# Designing a minibinder against immunity protein Imm1

The target was immunity protein Imm1 from Streptosporangiaceae.

Target sequence, possibly a single domain: MVSVETLMLRVGTDNRWSYRHAMSQQRRGESPDAAARRVSGVTAADEDTVVHSTSWRYEPDGKVVLTYAVCPDPAPWLPAVEVPVLEIARGEAPATPSPDHIALANVVAHAVRHLAFLMAEDPVVARALARHPGLAPALEPTGAPA

Starting minibinder: METFFFDFPEFYQYFKKEEYNKDYFKYLKKKLKKVAKKIKNKKVKKLFLKLAKFIKKKAKKLPYREATKKLNKLFVELS

Co-folded model of the target and the binder:
Amino acid sequence: MVSVETLMLRVGTDNRWSYRHAMSQQRRGESPDAAARRVSGVTAADEDTVVHSTSWRYEPDGKVVLTYAVCPDPAPWLPAVEVPVLEIARGEAPATPSPDHIALANVVAHAVRHLAFLMAEDPVVARALARHPGLAPALEPTGAPA
Amino acid sequence: METFFFDFPEFYQYFKKEEYNKDYFKYLKKKLKKVAKKIKNKKVKKLFLKLAKFIKKKAKKLPYREATKKLNKLFVELS
Repeated sequence: MVSVETLMLRVGTDNRWSYRHAMSQQRRGESPDAAARRVSGVTAADEDTVVHSTSWRYEPDGKVVLTYAVCPDPAPWLPAVEVPVLEIARGEAPATPSPDHIALANVVAHAVRHLAFLMAEDPVVARALARHPGLAPALEPTGAPA
Repeated sequence: METFFFDFPEFYQYFKKEEYNKDYFKYLKKKLKKVAKKIKNKKVKKLFLKLAKFIKKKAKKLPYREATKKLNKLFVELS
């Protein structure tokens, strides 16, 4: 069974990231992108909000999770979980990309790093992020997780 | 049961770095096969095999946006 994990991301003036988290199932014939949009409430007409896949994982219980970042969080009035340190989870050696254990905070750190990568590689994402003054500075190389 | 975590930008970066491309893909293929052997759900096992095939044959040739779209489309088949 595939679950769509949606991370609604925000960064404060203190340059600290926080997130809201939602798990959902794809409906029959629904794309993962559409599921993330449905759960977060971000329509396709919203060109200022990034909705993009960032990672996936297979968990011991047989669950497959595909993770989406939604940035900025469309509901900033709702409580979010702070992530004071963005820590990337890595394998034991170079070229071993899959860590043995991953916490949700690690998945969030990977999502933020993914947004920084997209800002450099995808003009559409870069334009959307640029419309939010606090986001682009927080995603510059010094602000993104290594 | 083993976990498997995949961060697509890190994967794509290894396509760009000649020094790490062979070792990364060798490890990734080995890991996917190891996990796939332990998967009992036929649909999930099929997804892992399609992911491995996509990574091996097609992801290298596509811009990042197109690669992620095709990759995400594989998950629709499980819905």

All structures and binding effects here are computed estimates, and only experiments could confirm them.

## The binder's strand and C-terminal helix

The first design carried Thr3→Tyr, and its predicted affinity was about the same as that of the starting sequence, which served as the reference. Thr3, in the loop before the binder's strand, had only brushed the target. The larger tyrosine lay against target Arg57, Ile102 and Val107, but binder Phe5 lost touch with target Pro99, and binder Asp7 lost its salt bridge to target Arg113. Gains and losses may have cancelled, and the mutation was not kept.

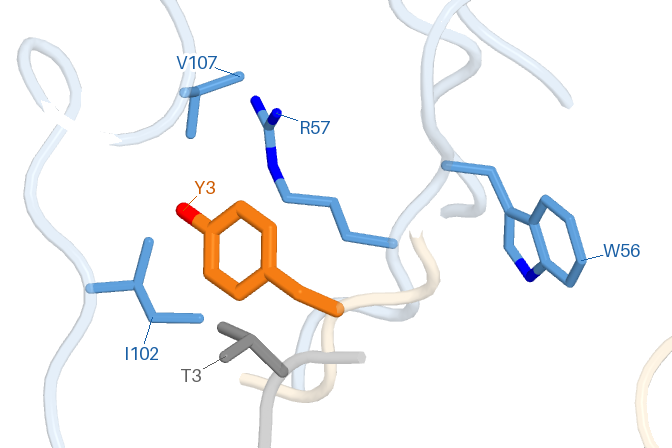
Thr3→Tyr near target Arg57, Ile102 and Val107, with the old binder laid onto the new pose; the old side chain is gray, the new one orange and target residues blue. These views use one predicted model apiece and draw its polar contacts as dashes; a bond that most other predictions lack is treated as absent in the text.

With Tyr64→Glu, the binder was predicted to bind more weakly. Tyr64, on the C-terminal helix, had hydrogen-bonded to target His114 and rested against that residue, Phe117 and Leu118. The variant could not be placed reliably, so its contacts were unknown. A charged carboxylate was probably a poor substitute for an aromatic ring on this largely nonpolar patch.

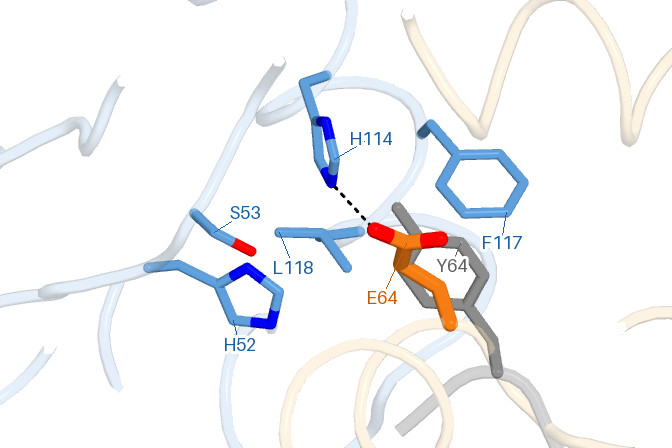
Tyr64→Glu beside target His114, Phe117 and Leu118.

Ser79→Ala left predicted affinity essentially unchanged. Both serine and alanine, at the binder's C-terminus, touched target Gln26, suggesting that the hydroxyl added little. The reference kept its serine.

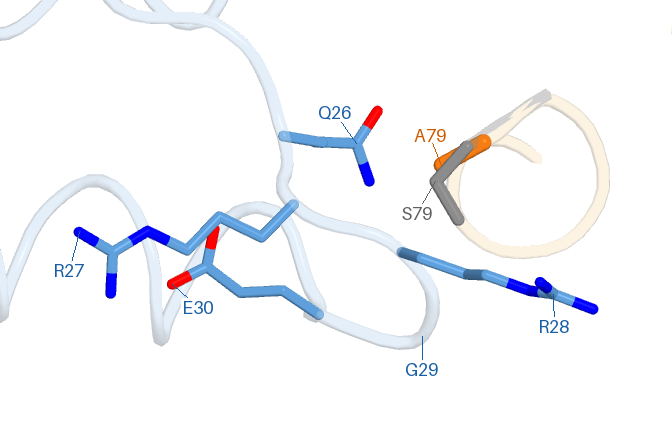
Ser79→Ala near target Gln26, Arg27 and Glu30.

A design combining Phe5→Trp and Tyr24→Leu was expected to be a weaker binder. From the strand, Phe5 had nestled among target Ser55, Arg57, Pro99, Ile102 and His110, while its backbone hydrogen-bonded to Ser98. Tyr24, on the binder's second helix, had leaned on target Pro97. No dependable model of the complex emerged. Tryptophan might have crowded its site, or leucine might have covered the proline less well, but the two effects could not be separated.

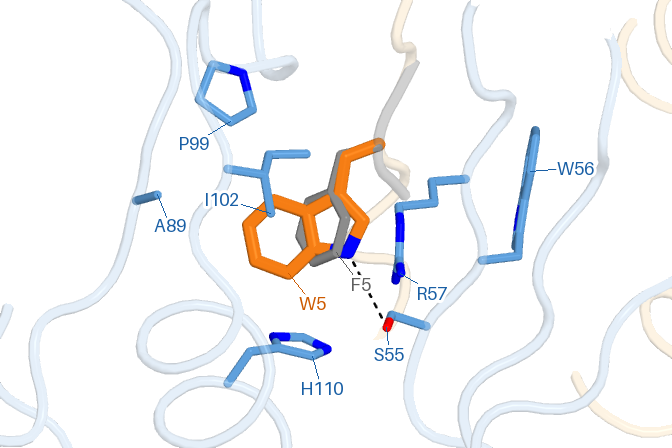
Phe5→Trp among target Ser55, Arg57, Pro99, Ile102 and His110.

Predicted affinity was also lower for Phe4→Ile with Phe5→Met. Binder Phe4 had paired with target Tyr58 through a backbone hydrogen bond and touched Ser98. The variant's position on the target was uncertain. Isoleucine and methionine are both hydrophobic, so the loss of flat aromatic surface at one or both positions was a plausible cause.

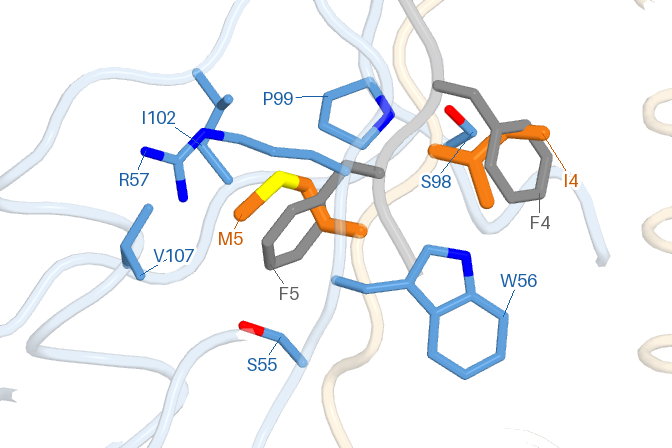
Phe4→Ile and Phe5→Met near target Trp56, Arg57, Ser98 and Pro99, with the variant laid onto the earlier design's pose.

## The target's sheet and neighboring surfaces

Val35→Leu and Thr68→His together gave a design predicted to bind more tightly. On the binder's second helix, leucine touched target Tyr58 just as valine had. On the C-terminal helix, threonine had simply rested against target His52, whereas histidine also hydrogen-bonded to His52 and Ser53, including the Ser53 backbone. Binder Phe8 gained contact with target Ser53 and Thr54 and a backbone hydrogen bond to the latter, extending the strand pairing, although binder Val44 and Tyr64 lost some packing. The imidazole, able to donate and accept hydrogen bonds, suited this polar site, but the gain belonged to the pair. This design became the reference, carrying both mutations forward.

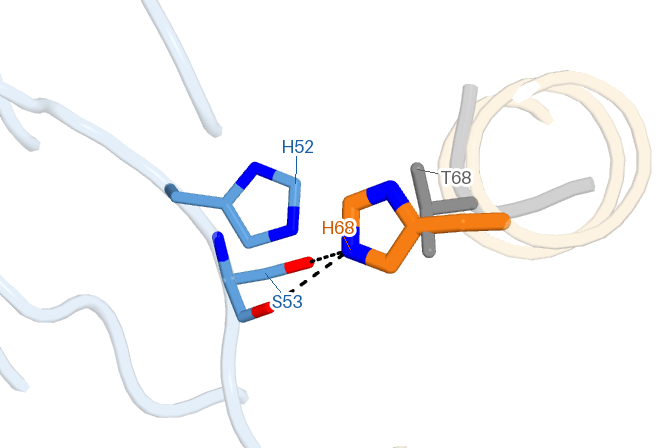
Thr68→His next to target His52 and Ser53.

The next design, Phe48→Leu with Tyr64→Phe, had much lower predicted affinity. Phe48, on the binder's third helix, had covered target Trp56, Tyr58 and Val64, and binder Tyr64 had still hydrogen-bonded to target His114. No trustworthy pose was obtained. Either reduced hydrophobic coverage or the missing hydroxyl could have been responsible, and so could both.

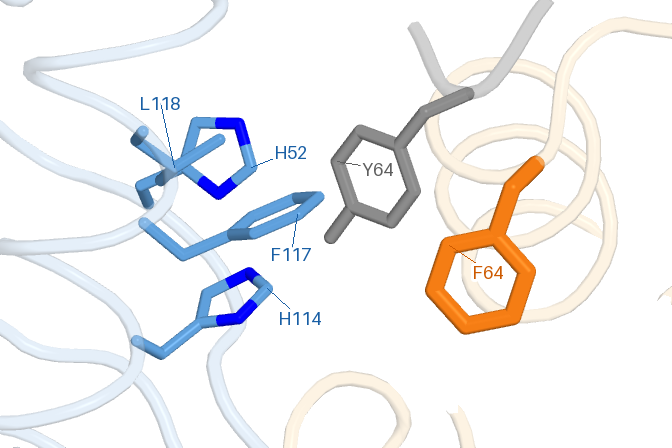
Tyr64→Phe beside target His114, Phe117 and Leu118.

Asp23→Met was predicted to weaken binding. Aspartate, on the second helix, had scarcely reached target Ala95, and methionine made fuller contact with it. However, the binder shifted: its C-terminus met target Val2, its Met1 and Thr3 left target Pro60, and the Asp7 salt bridge disappeared. The added nonpolar contact apparently did not make up for the rearrangement.

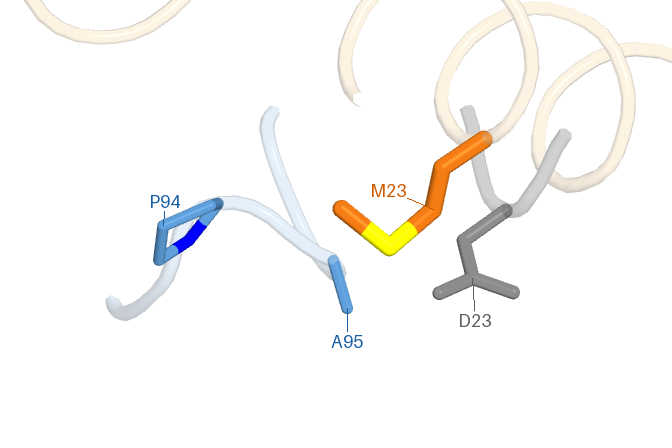
Asp23→Met near target Pro94 and Ala95.

With Asn72→Gly and Ser79→Asn, the binder was expected to be far weaker. The amide of Asn72, on the C-terminal helix, had hydrogen-bonded to target Asp33, Ser53 and Tyr68, while Ser79 had touched target Gln26. The complex could not be modelled with confidence. Glycine cannot make those side-chain bonds and tends to destabilize helices, making it the likelier cause, though neither mutation was tested alone.

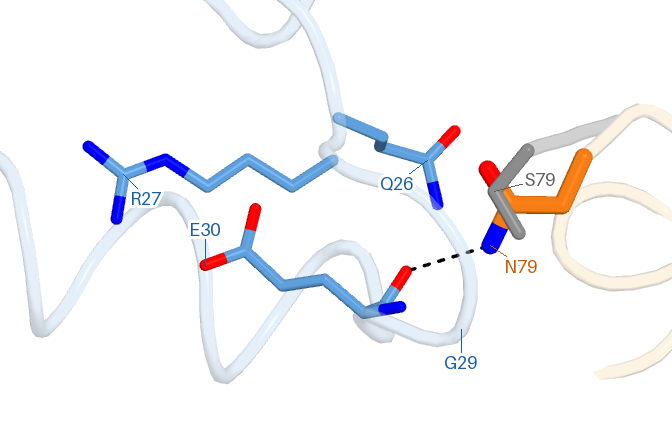
Ser79→Asn near target Gln26, Arg27 and Glu30.

Phe6→Leu made little difference to predicted affinity. Like phenylalanine, leucine lay against target Trp56 and formed a backbone hydrogen bond with it. This strand position seemed to need no aromatic ring, but the reference stayed as it was.

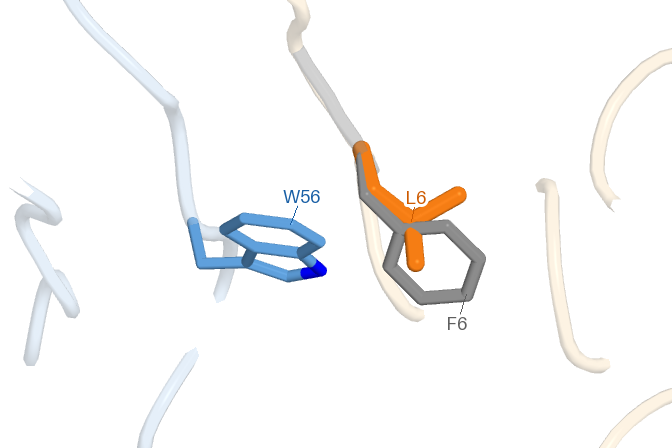
Phe6→Leu against target Trp56.

A design with Asn41→Glu was predicted to bind about as tightly as the reference and was not kept. Asparagine, in a binder loop, had grazed target Met1, and glutamate hydrogen-bonded to that residue's backbone. A bond to a chain end, probably mobile and exposed to water, may have been worth little.

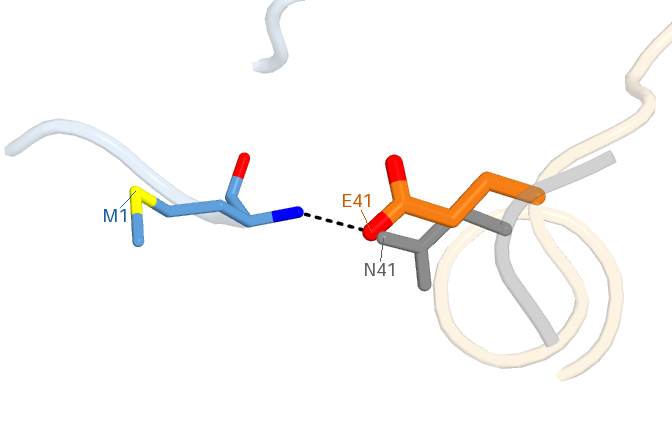
Asn41→Glu near target Met1.

Predicted affinity was far lower after His68→Gln. Glutamine preserved contact and hydrogen bonding with target His52 and Ser53 but lacked the bond to the Ser53 backbone. Binder Asn72 also lost its bond to target Asp33. Since the earlier threonine had lacked that backbone bond too, histidine's rigid ring may have offered a geometry that neither alternative could match.

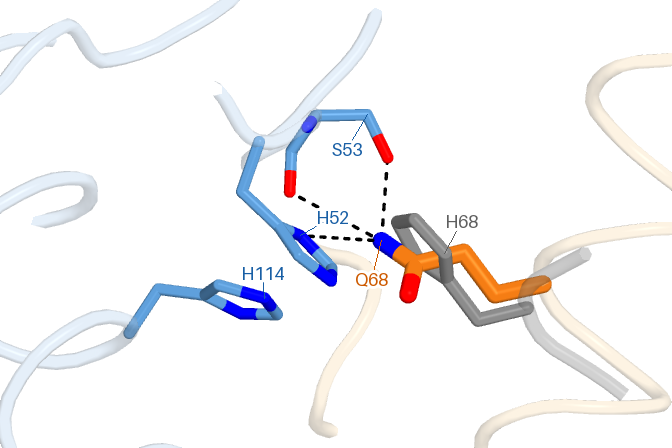
His68→Gln near target His52, Ser53 and His114.

Leu47→Ala yielded a binder expected to be weaker. Leucine, on the third helix, had made only marginal contact with target Val64, and alanine made no lasting contact at all. Binder Val44 also lost touch with target Val64, and more distant contacts with Pro60 and Ser98 disappeared. Leu47 may therefore have helped hold other binder residues in place.

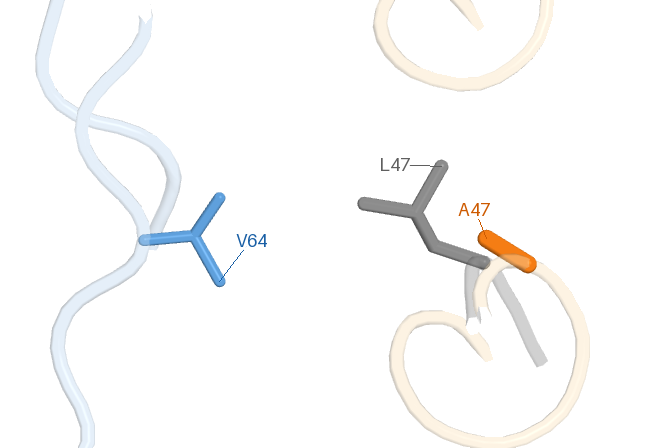
Leu47→Ala near target Val64.

## Around target His110 and Pro97

The design with Asp7→Ser was predicted to bind much more tightly. In the reference, this strand aspartate had touched target His110 and formed a salt bridge with Arg113. Serine gave up the bridge but hydrogen-bonded to His110. Binder Pro9, Leu28 and Val44 gained contact with target Arg113, Pro97 and Tyr58, respectively, while binder Phe5 and Tyr27 lost some contacts. A small neutral side chain costs less to remove from water than a carboxylate and may have let the surfaces settle together better. This design became the reference.

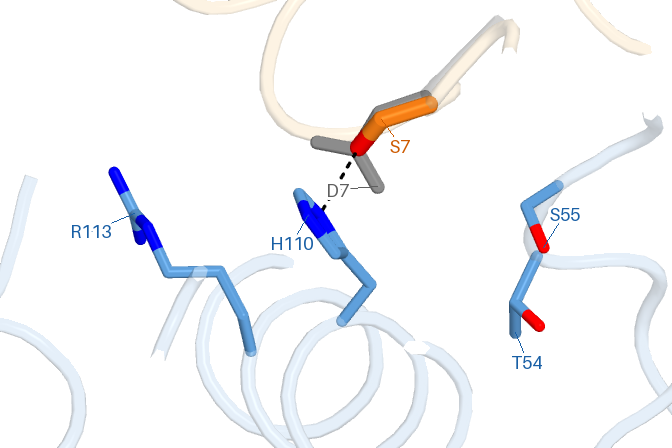
Asp7→Ser near target Thr54, Ser55, His110 and Arg113.

For Phe5→Ile, predicted affinity was much lower. Isoleucine still touched target Ile102 and His110 and picked up Arg57, but it lost Ser55, Pro99 and the backbone hydrogen bond to Ser98. Binder Phe4 and Phe8 lost contacts as well. The shorter, branched side chain probably could not span the site as the ring had. This result isolated a preference for phenylalanine that the paired tryptophan and methionine designs had only suggested.

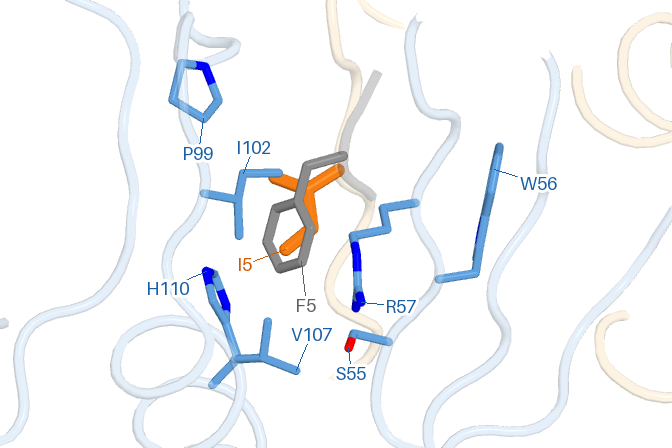
Phe5→Ile among target Ser55, Arg57, Pro99, Ile102 and His110.

Leu32→Val was expected to give a far weaker binder. Neither side chain, on the second helix, made steady contact with the target, so direct contacts did not explain the result. Binder Phe8, Pro9 and Leu28 lost touch with target Trp56, Arg113 and Pro97, respectively. Valine is smaller and less favorable in helices, and it may have disturbed the fold supporting these residues.

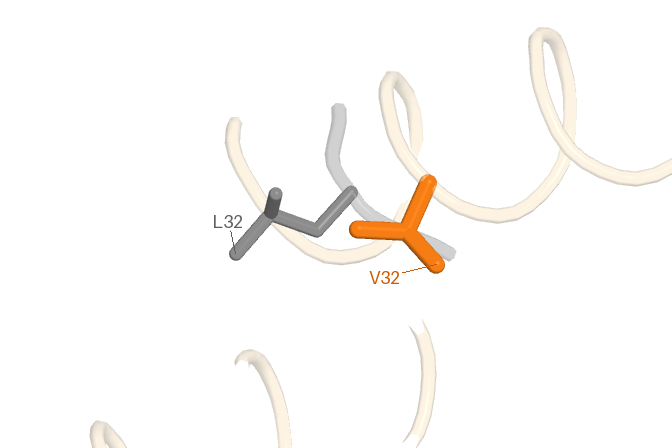
Leu32→Val, with no target residue close enough to be drawn.

Met1→Gly combined with Tyr27→Arg left predicted affinity about level. Binder Met1 had rested on target Pro60, which glycine hardly reached. On the second helix, Tyr27 had covered target Pro94, Ala95 and Pro97, whereas arginine kept Pro97 and hydrogen-bonded to Thr96. Binder Tyr24 picked up the Ala95 contact, perhaps compensating. Neither mutation was retained.

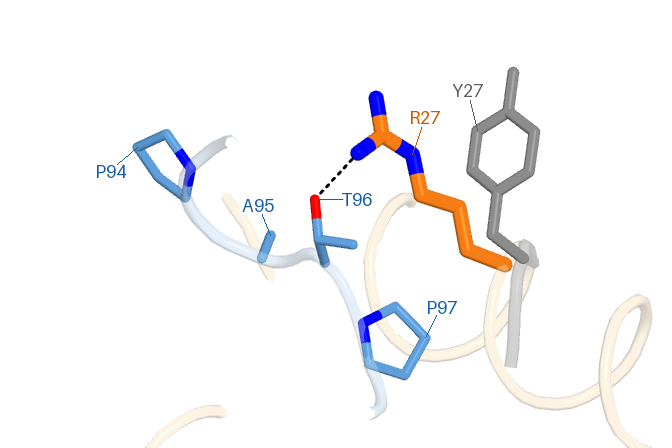
Tyr27→Arg along target Pro94, Ala95, Thr96 and Pro97.

## The assembled interface

The best design carried Asp7→Ser, Val35→Leu and Thr68→His. Its predicted affinity was much higher than that of the starting binder, and its interface was modelled with confidence.

Final minibinder: METFFFSFPEFYQYFKKEEYNKDYFKYLKKKLKKLAKKIKNKKVKKLFLKLAKFIKKKAKKLPYREAHKKLNKLFVELS

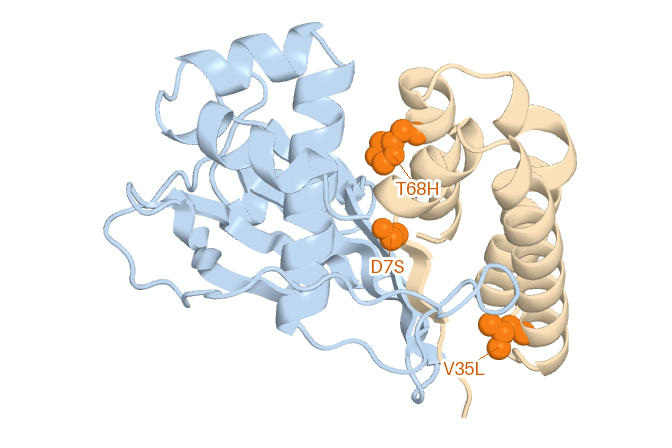
The whole final complex, with the target pale blue, the binder pale orange and the side chains that differ from the start as orange spheres.

The predictions favored a binder strand whose backbone paired with target Thr54, Trp56 and Tyr58 through binder positions 8, 6 and 4. Along it, they favored phenylalanine at position 5, between target Ser55, Pro99, Ile102 and His110, and a small neutral serine at position 7 beside His110. Position 6 accepted either phenylalanine or leucine.

On the binder's C-terminal helix, they favored histidine at position 68 for hydrogen bonding to target His52 and Ser53, and tyrosine at 64 against target Phe117 and Leu118. With less certainty, because the mutations came in pairs, they supported keeping binder Asn72 for its hydrogen bonds and Phe48 over target Trp56 and Tyr58. Binder Leu32 and Leu47 were also preferred, probably as structural support.

Peripheral contacts from binder positions 3, 23 and 41 brought no predicted gain. The predictions argued against placing glutamate at position 64, shrinking the supporting leucines, or assuming that a side chain of similar polarity could replace the ring of Phe5 or His68.